How does a binder grip a surface that mixes greasy side chains, positive charges and a strand's polar backbone? That is the problem posed by this site on D,D-heptose 1,7-bisphosphate phosphatase from Actinomycetes, approached here with a nanobody. All structures and binding outcomes below come from computation, not experiment.

Target sequence: MDTARDVHGGDTASEPSTRMTEGLPGLAFDLVLLDRDGVLNRDLARGVRHQSDWEWLPEAREAVRMLSESGTRMMVVTNQANIGRGLLARAELNAIHRRMIDGLRPVRFSLDDVFACPHTPDDGCLCRKPRPGMILAALKRAQVRPDRTLLIGDQESDIAAAQAAGCWAIHVRSGKGDPPEDARAGHLGSACDLLSVVRSLHGSDRPGTARPNQG

Starting nanobody: QVQLQESGGGLVQPGGSLRLSCAASGFTDSEWFLYWVRQAPGEGREWVSVIFLDDDSTYYADSVKGRFTIARDNVKNTLYLLMDSLKSDDTAVYYCAAEHFGGVLVFGGDHWGQGTQVTVSS

A model of the two together, with the target as the first chain:
Amino acid sequence: MDTARDVHGGDTASEPSTRMTEGLPGLAFDLVLLDRDGVLNRDLARGVRHQSDWEWLPEAREAVRMLSESGTRMMVVTNQANIGRGLLARAELNAIHRRMIDGLRPVRFSLDDVFACPHTPDDGCLCRKPRPGMILAALKRAQVRPDRTLLIGDQESDIAAAQAAGCWAIHVRSGKGDPPEDARAGHLGSACDLLSVVRSLHGSDRPGTARPNQG
Amino acid sequence: QVQLQESGGGLVQPGGSLRLSCAASGFTDSEWFLYWVRQAPGEGREWVSVIFLDDDSTYYADSVKGRFTIARDNVKNTLYLLMDSLKSDDTAVYYCAAEHFGGVLVFGGDHWGQGTQVTVSS
């Protein structure tokens, strides 16, 4: 009775800090970084290695369209270790990404909006998530501040890469990974899929209103 | 092509300072980042700090923020890591590395130095 008492409909007031069911208060983003596998397309155990392997996740294209209509710039940051393993050629990855881009029409997206790390985990590169290299390169190309950037990914490595780059992050359950158990700086919680995230972003927005800076 | 060679490692007391150097040349354009990575015995590689060639912007791993500084001298073609307030868990082999992120957006062009040992006596 003496702690935060709900008066009416209190079930919505007790949502876990790592889950999203409401809009995101006070945050605005100029750039959204999307993981590919498990966010846009179905993640396969052997990876997407041919154009014919590509399968859109439900509502992923609708989510991208909604972000585009809100004026949000988008880029993709994806680990593609099958290149380093010799199981995927660069030309085939480009063909897969052209199919992805074609499927996003009329949203304007090009290969210049896609960052891919070709390395295996053992290569020790900076670009492979959870390291921040692809995110930092994307920020420089977009000329956008880290604290104005949201990464949406399905694995703990995505969240860690965003944190290392100083960006906000949201986990989606549409892929293989679980959300991090610990709160991380900039981790805003978990959602069912990309569309759920986009709806949460719009639920916290007021048309024409500047969002307050974080303190 | 890209040439990277580290120097400046050694034995230092806890709380001490050390400067690592990396002779770094042969870059084809400005779309590179140069970075330090360290590897303690029995551990995986841990990134430490990165600098971008085009504007010298810098980034640090949380474990070293406020203690380490990455810098470049482009006249001398040298990358530095200034390490202050050293702790025993900073003991590792430190590698200078470079990665190209330009062109078609698949990263490539990894280059690594030989490594230099830093030992912080406990």

Each candidate mutates the parent sequence, the best nanobody so far. Numbering runs sequentially along each chain, and CDR1 to CDR3 are the nanobody's binding loops.

What happens with Tyr35 to Trp, Asp54 to Asn and Phe107 to Ile?

Prediction: Predicted binding is essentially unchanged, and the parent sequence stays. In CDR1, Trp35 trades a hydrogen bond to the target's Leu126 backbone for packing against its Pro132 and Gly133. In CDR2, Asn54 gives up a salt bridge to target Lys140, while CDR3's Ile107 keeps the backbone pairing with target Ala116.

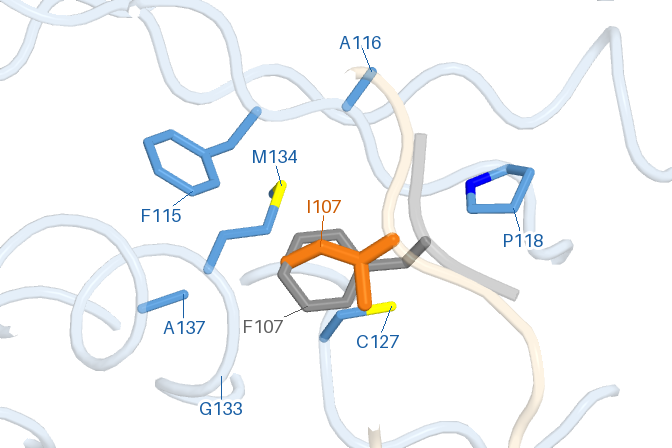
Phe107 to Ile, with the old side chain gray, the new one orange, and target residues including Phe115, Cys127 and Met134 blue. In every panel, a dashed line is a polar contact in that particular model; only those that persist from model to model count as bonds in the text.

What about Leu105 to Val, Val106 to Ile and Phe107 to Leu, all in CDR3?

Prediction: The set is computed to be about neutral and is not kept. Ile106 reaches target Ile83 and Leu93, perhaps offsetting Leu107's loss of target Phe115 and Ala137. Positions 105 and 107 still hydrogen-bond to target Ala116.

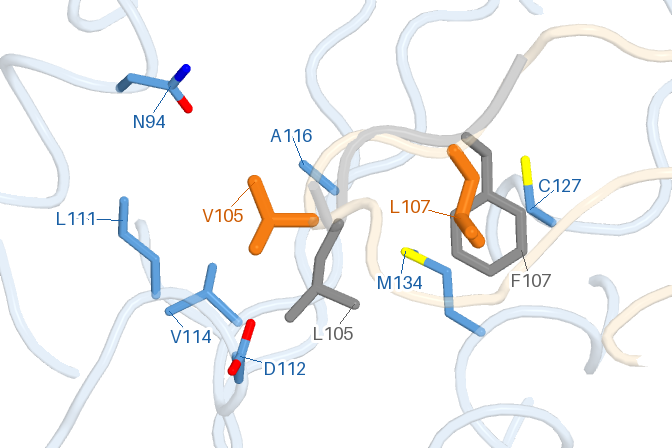
Phe107 to Leu and Leu105 to Val near target Leu111, Ala116 and Met134.

How do Asp55 to Tyr, Tyr59 to Ile and Val106 to Ile fare?

Prediction: This candidate is predicted to bind much more weakly. Tyr55 rests against target Lys140 but cannot replace the salt bridge, and Ile59 still meets target Leu136. Since Ile106 also appears in a neutral candidate, the CDR2 mutations are the likelier cause.

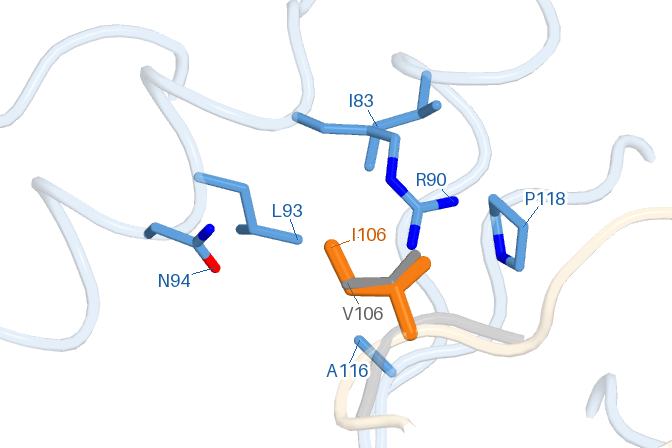
Val106 to Ile beside target Arg90, Leu93 and Pro118.

What follows from Phe52 to Asp, Leu105 to Thr and Phe107 to Leu?

Prediction: Predicted binding is improved, and this becomes the parent sequence. Where Phe52 lay against target Leu136 and Lys140, Asp52 forms a salt bridge with the lysine, plausibly a better match for its charge. Thr105 moves from target Leu111 to Asp112 and, like Leu107, preserves the backbone pairing. No single mutation can take the credit.

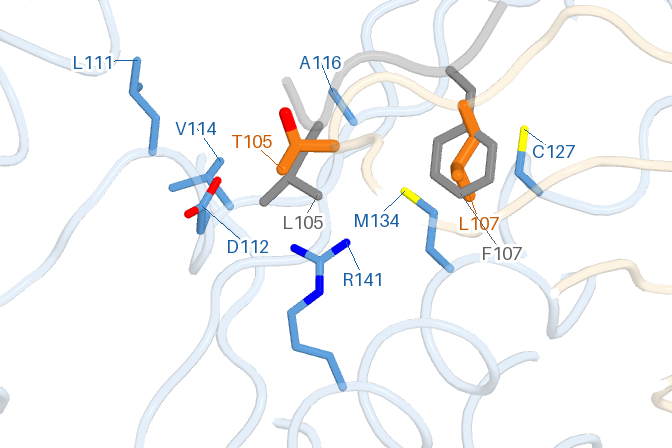
Phe107 to Leu and Leu105 to Thr near target Asp112, Ala116 and Met134.

What is the effect of Tyr35 to Pro, Asp55 to Gly and Tyr59 to Phe?

Prediction: The combination is computed to be strongly unfavorable. Pro35 loses target Leu126, Gly55 loses the salt bridge to target Lys140, and Phe59 holds target Leu136 but not Ala165. Both nonpolar packing and charge pairing appear to suffer.

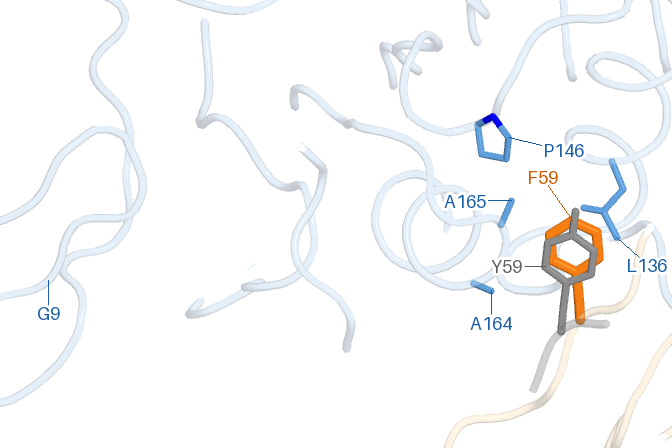
Tyr59 to Phe beside target Leu136, Ala164 and Ala165.

And Phe101 to Tyr, Leu107 to Val and Gly108 to Ala?

Prediction: Predicted binding is reduced. Tyr101 shifts from target Lys140 to Ala137, and Ala108 only grazes target His119. The shorter Val107 retains target Cys127 but no longer reaches Met134, which may leave that nonpolar patch underfilled.

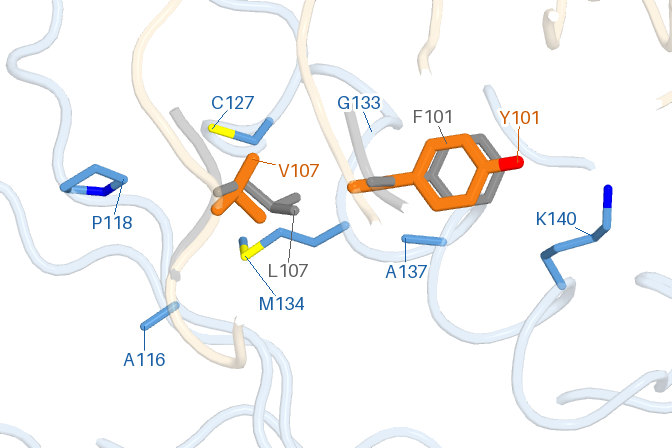
Leu107 to Val and Phe101 to Tyr near target Cys127, Met134 and Ala137.

Where do Phe33 to Tyr, Asp54 to Glu and Val106 to Asp lead?

Prediction: The nanobody is predicted to bind far more weakly. It has no reliable placement, so contacts cannot explain the result. One possibility is that charged Asp106 poorly replaces a valine nestled against target Arg90 and Pro118.

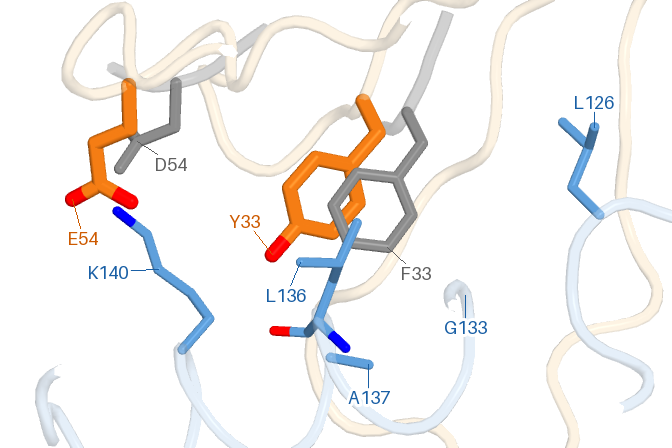
Phe33 to Tyr and Asp54 to Glu with target Leu126, Leu136 and Lys140.

What comes of Phe33 to Leu, Thr105 to Pro and Gly109 to Leu?

Prediction: Predicted binding is sharply reduced, and the bound arrangement is uncertain. Proline lacks a backbone NH and restricts the chain, so it might disrupt the pairing of position 105 with target Ala116.

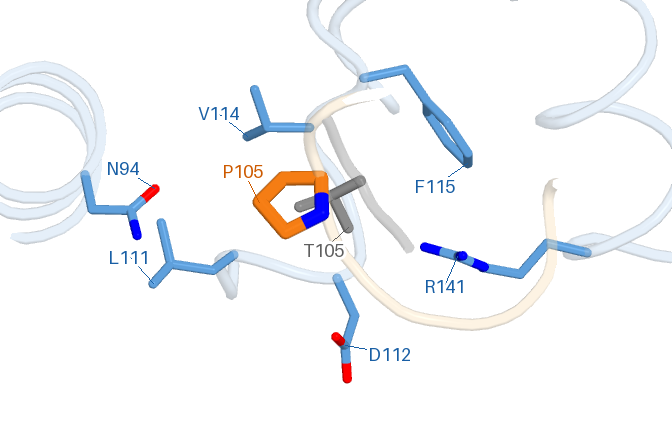
Thr105 to Pro with target Leu111, Asp112 and Phe115.

How does the nanobody respond to Tyr59 to Glu, Phe101 to Val and Val106 to Ile?

Prediction: These mutations are computed to be highly unfavorable, leaving no dependable structure to inspect. In the parent sequence, Tyr59 covers target Leu136 and Ala165, and Phe101 leans on target Lys140. Removing both rings may sacrifice too much packing.

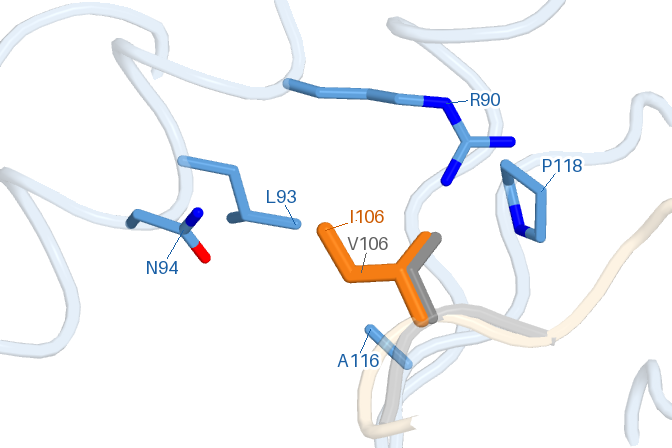
Val106 to Ile with target Arg90, Leu93 and Pro118.

What do Phe33 to Leu, Glu99 to Leu and Phe101 to Tyr do?

Prediction: This candidate is predicted to bind more tightly and becomes the parent sequence. In CDR3, Leu99 packs against target Leu126, whereas glutamate lay against Cys127. Leu33 keeps target Leu126 and Leu136 but releases Ala137, which Tyr101 now covers along with Lys140. Removing a charge from nonpolar surroundings plausibly helps, though that mutation is not tested alone.

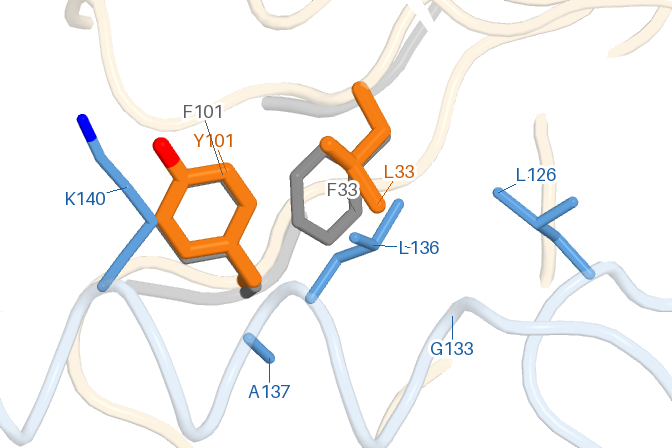
Phe33 to Leu and Phe101 to Tyr near target Leu126, Ala137 and Lys140.

What about Ser30 to Arg, Val104 to Pro and Thr105 to Leu?

Prediction: Predicted binding is greatly reduced. Arg30 finds no lasting partner, and Pro104 loses valine's backbone hydrogen bond to target Arg141. Leu105 still pairs with target Ala116, so the proline is a reasonable suspect.

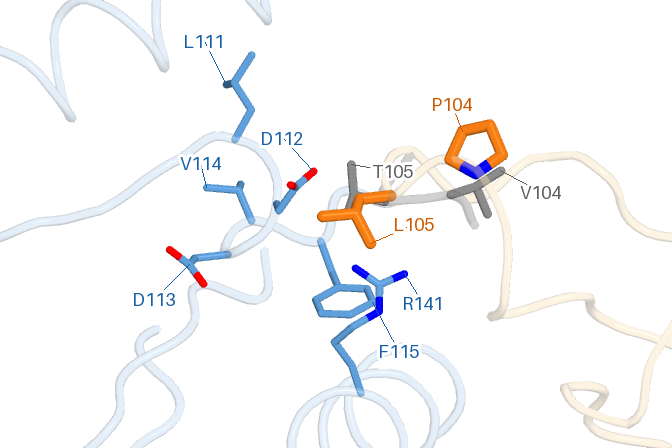
Thr105 to Leu and Val104 to Pro near target Val114, Phe115 and Arg141.

How do Leu33 to Val, Tyr59 to Phe and Thr105 to Lys compare with the parent sequence?

Prediction: The candidate is predicted to bind much more weakly. No trustworthy complex emerges, leaving the cause open. The mutations shorten a side chain on target Leu126, remove a hydroxyl from the ring on target Leu136, and put a long cation where threonine met target Asp112 and Phe115.

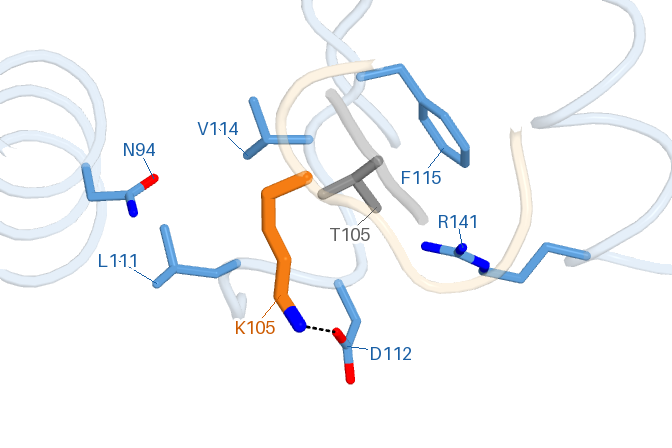
Thr105 to Lys with target Asp112, Phe115 and Arg141.

What results from Leu33 to Tyr, Tyr101 to Arg and Gly103 to Arg?

Prediction: Predicted binding is about unchanged, so the parent sequence stays. The nanobody shifts, with Tyr33 still on target Leu126 and Leu136 and Arg103 unengaged. Arg101 preserves packing against target Ala137 and Lys140 despite the like charges; new contacts from binder Val104 and Thr105 may compensate.

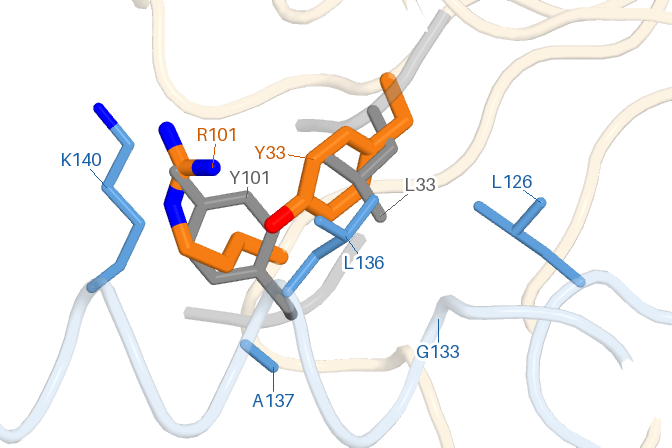
Leu33 to Tyr and Tyr101 to Arg near target Leu126, Leu136 and Lys140.

And Leu33 to Lys, Tyr35 to Phe and Gly108 to Ala?

Prediction: Together they are computed to be very unfavorable. Phe35 stays on target Leu126, but Lys33 leaves it, and Ala108 loses glycine's backbone hydrogen bond to target His119. A charge beside nonpolar residues and a less flexible loop could both contribute.

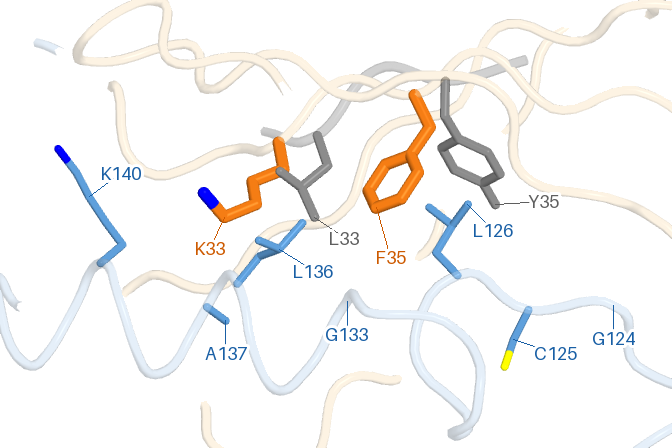
Leu33 to Lys and Tyr35 to Phe near target Leu126 and Leu136.

What happens with Gly103 to Asp, Val106 to Ile and Leu107 to Pro?

Prediction: This nanobody is predicted to bind more weakly. It sits differently, with Asp103 unpartnered and Ile106 only brushing the target. Pro107 meets target Pro118, abandoning Cys127, Met134 and the Ala116 hydrogen bond, probably because proline cannot donate one.

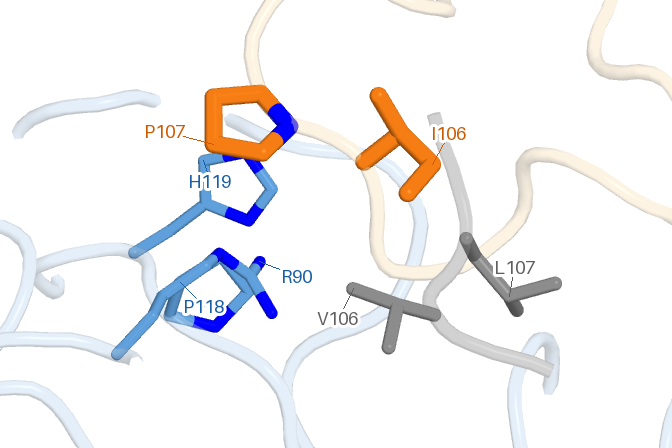
Leu107 to Pro and Val106 to Ile near target Arg90, Pro118 and His119, with the old binder laid onto the new pose.

Where do Thr105 to Pro, Leu107 to Ile and Gly109 to Phe lead?

Prediction: Predicted binding is steeply reduced. The nanobody shifts, and positions 105 and 107 both lose their pairing with target Ala116. Binder Val106 takes it over, suggesting that proline pushes the loop out of register. Phe109 adds little contact.

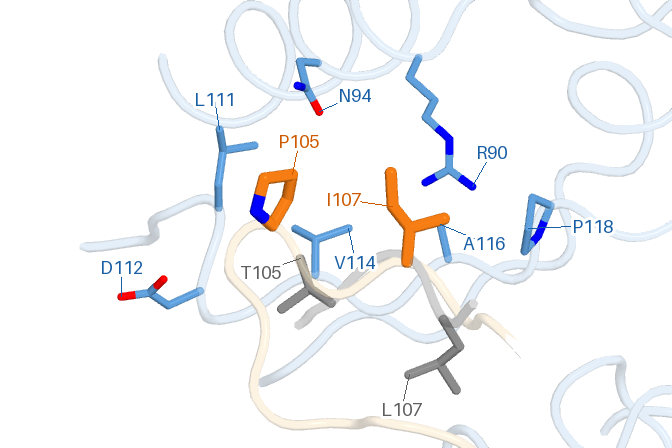
Leu107 to Ile and Thr105 to Pro near target Arg90, Ala116 and Pro118.

How do Gly103 to Asp, Leu107 to Ile and Gly108 to Gln fare?

Prediction: The set is computed to be strongly unfavorable. Asp103 merely skims target Arg141, Ile107 keeps the backbone pairing but loses target Met134, and Gln108 forfeits the hydrogen bond to target His119. Ile107 appears in an earlier neutral candidate, so the cost may depend on its neighbors.

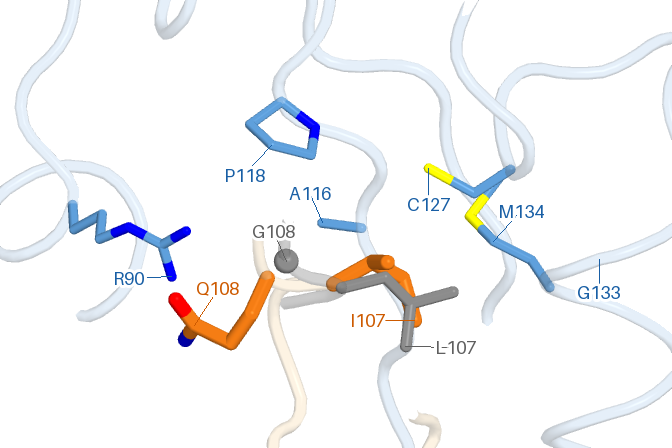
Leu107 to Ile and Gly108 to Gln near target Ala116, Cys127 and Met134.

Which design comes out best overall?

It carries Phe52 to Asp, Leu105 to Thr and Phe107 to Leu, followed by Phe33 to Leu, Glu99 to Leu and Phe101 to Tyr. It is predicted to bind far more tightly than the starting nanobody, with a confidently modelled interface.

Final sequence: QVQLQESGGGLVQPGGSLRLSCAASGFTDSEWLLYWVRQAPGEGREWVSVIDLDDDSTYYADSVKGRFTIARDNVKNTLYLLMDSLKSDDTAVYYCAALHYGGVTVLGGDHWGQGTQVTVSS

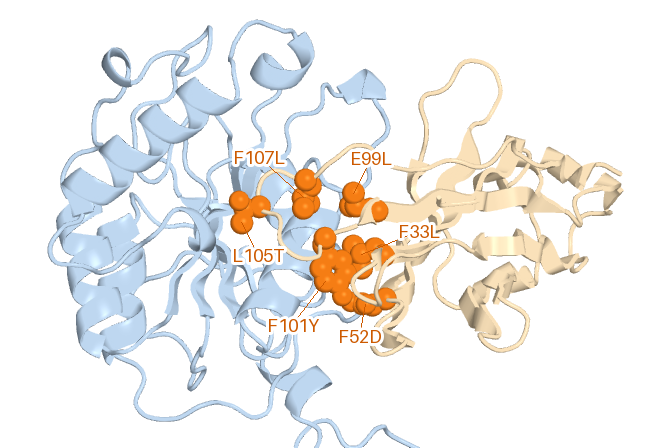
The final complex, with the target pale blue, the binder pale orange and the mutated side chains as orange spheres.

What does this target want from a binder?

The predictions favor a CDR3 whose backbone pairs with target Ala116 through Thr105 and Leu107, the leucine also reaching target Cys127 and Met134. Alongside, binder Val106 packs against target Arg90 and Pro118, while Val104 and Gly108 offer backbone hydrogen bonds to target Arg141 and His119.

They also favor uncharged, largely nonpolar side chains at binder positions 33, 35 and 99 around target Leu126, and tyrosines at 59 and 101 over target Leu136 and Ala137. Target Lys140 suits an acidic CDR2, especially Asp55; losing Asp54 is tolerated in one candidate, and the Asp52 salt bridge does not persist in the final model.

The predictions disfavor proline at 104, 105 or 107, replacement of Asp55, Tyr59 or Gly108, and charge at 33 or 106. Because the mutations come in groups, each of these preferences remains an inference.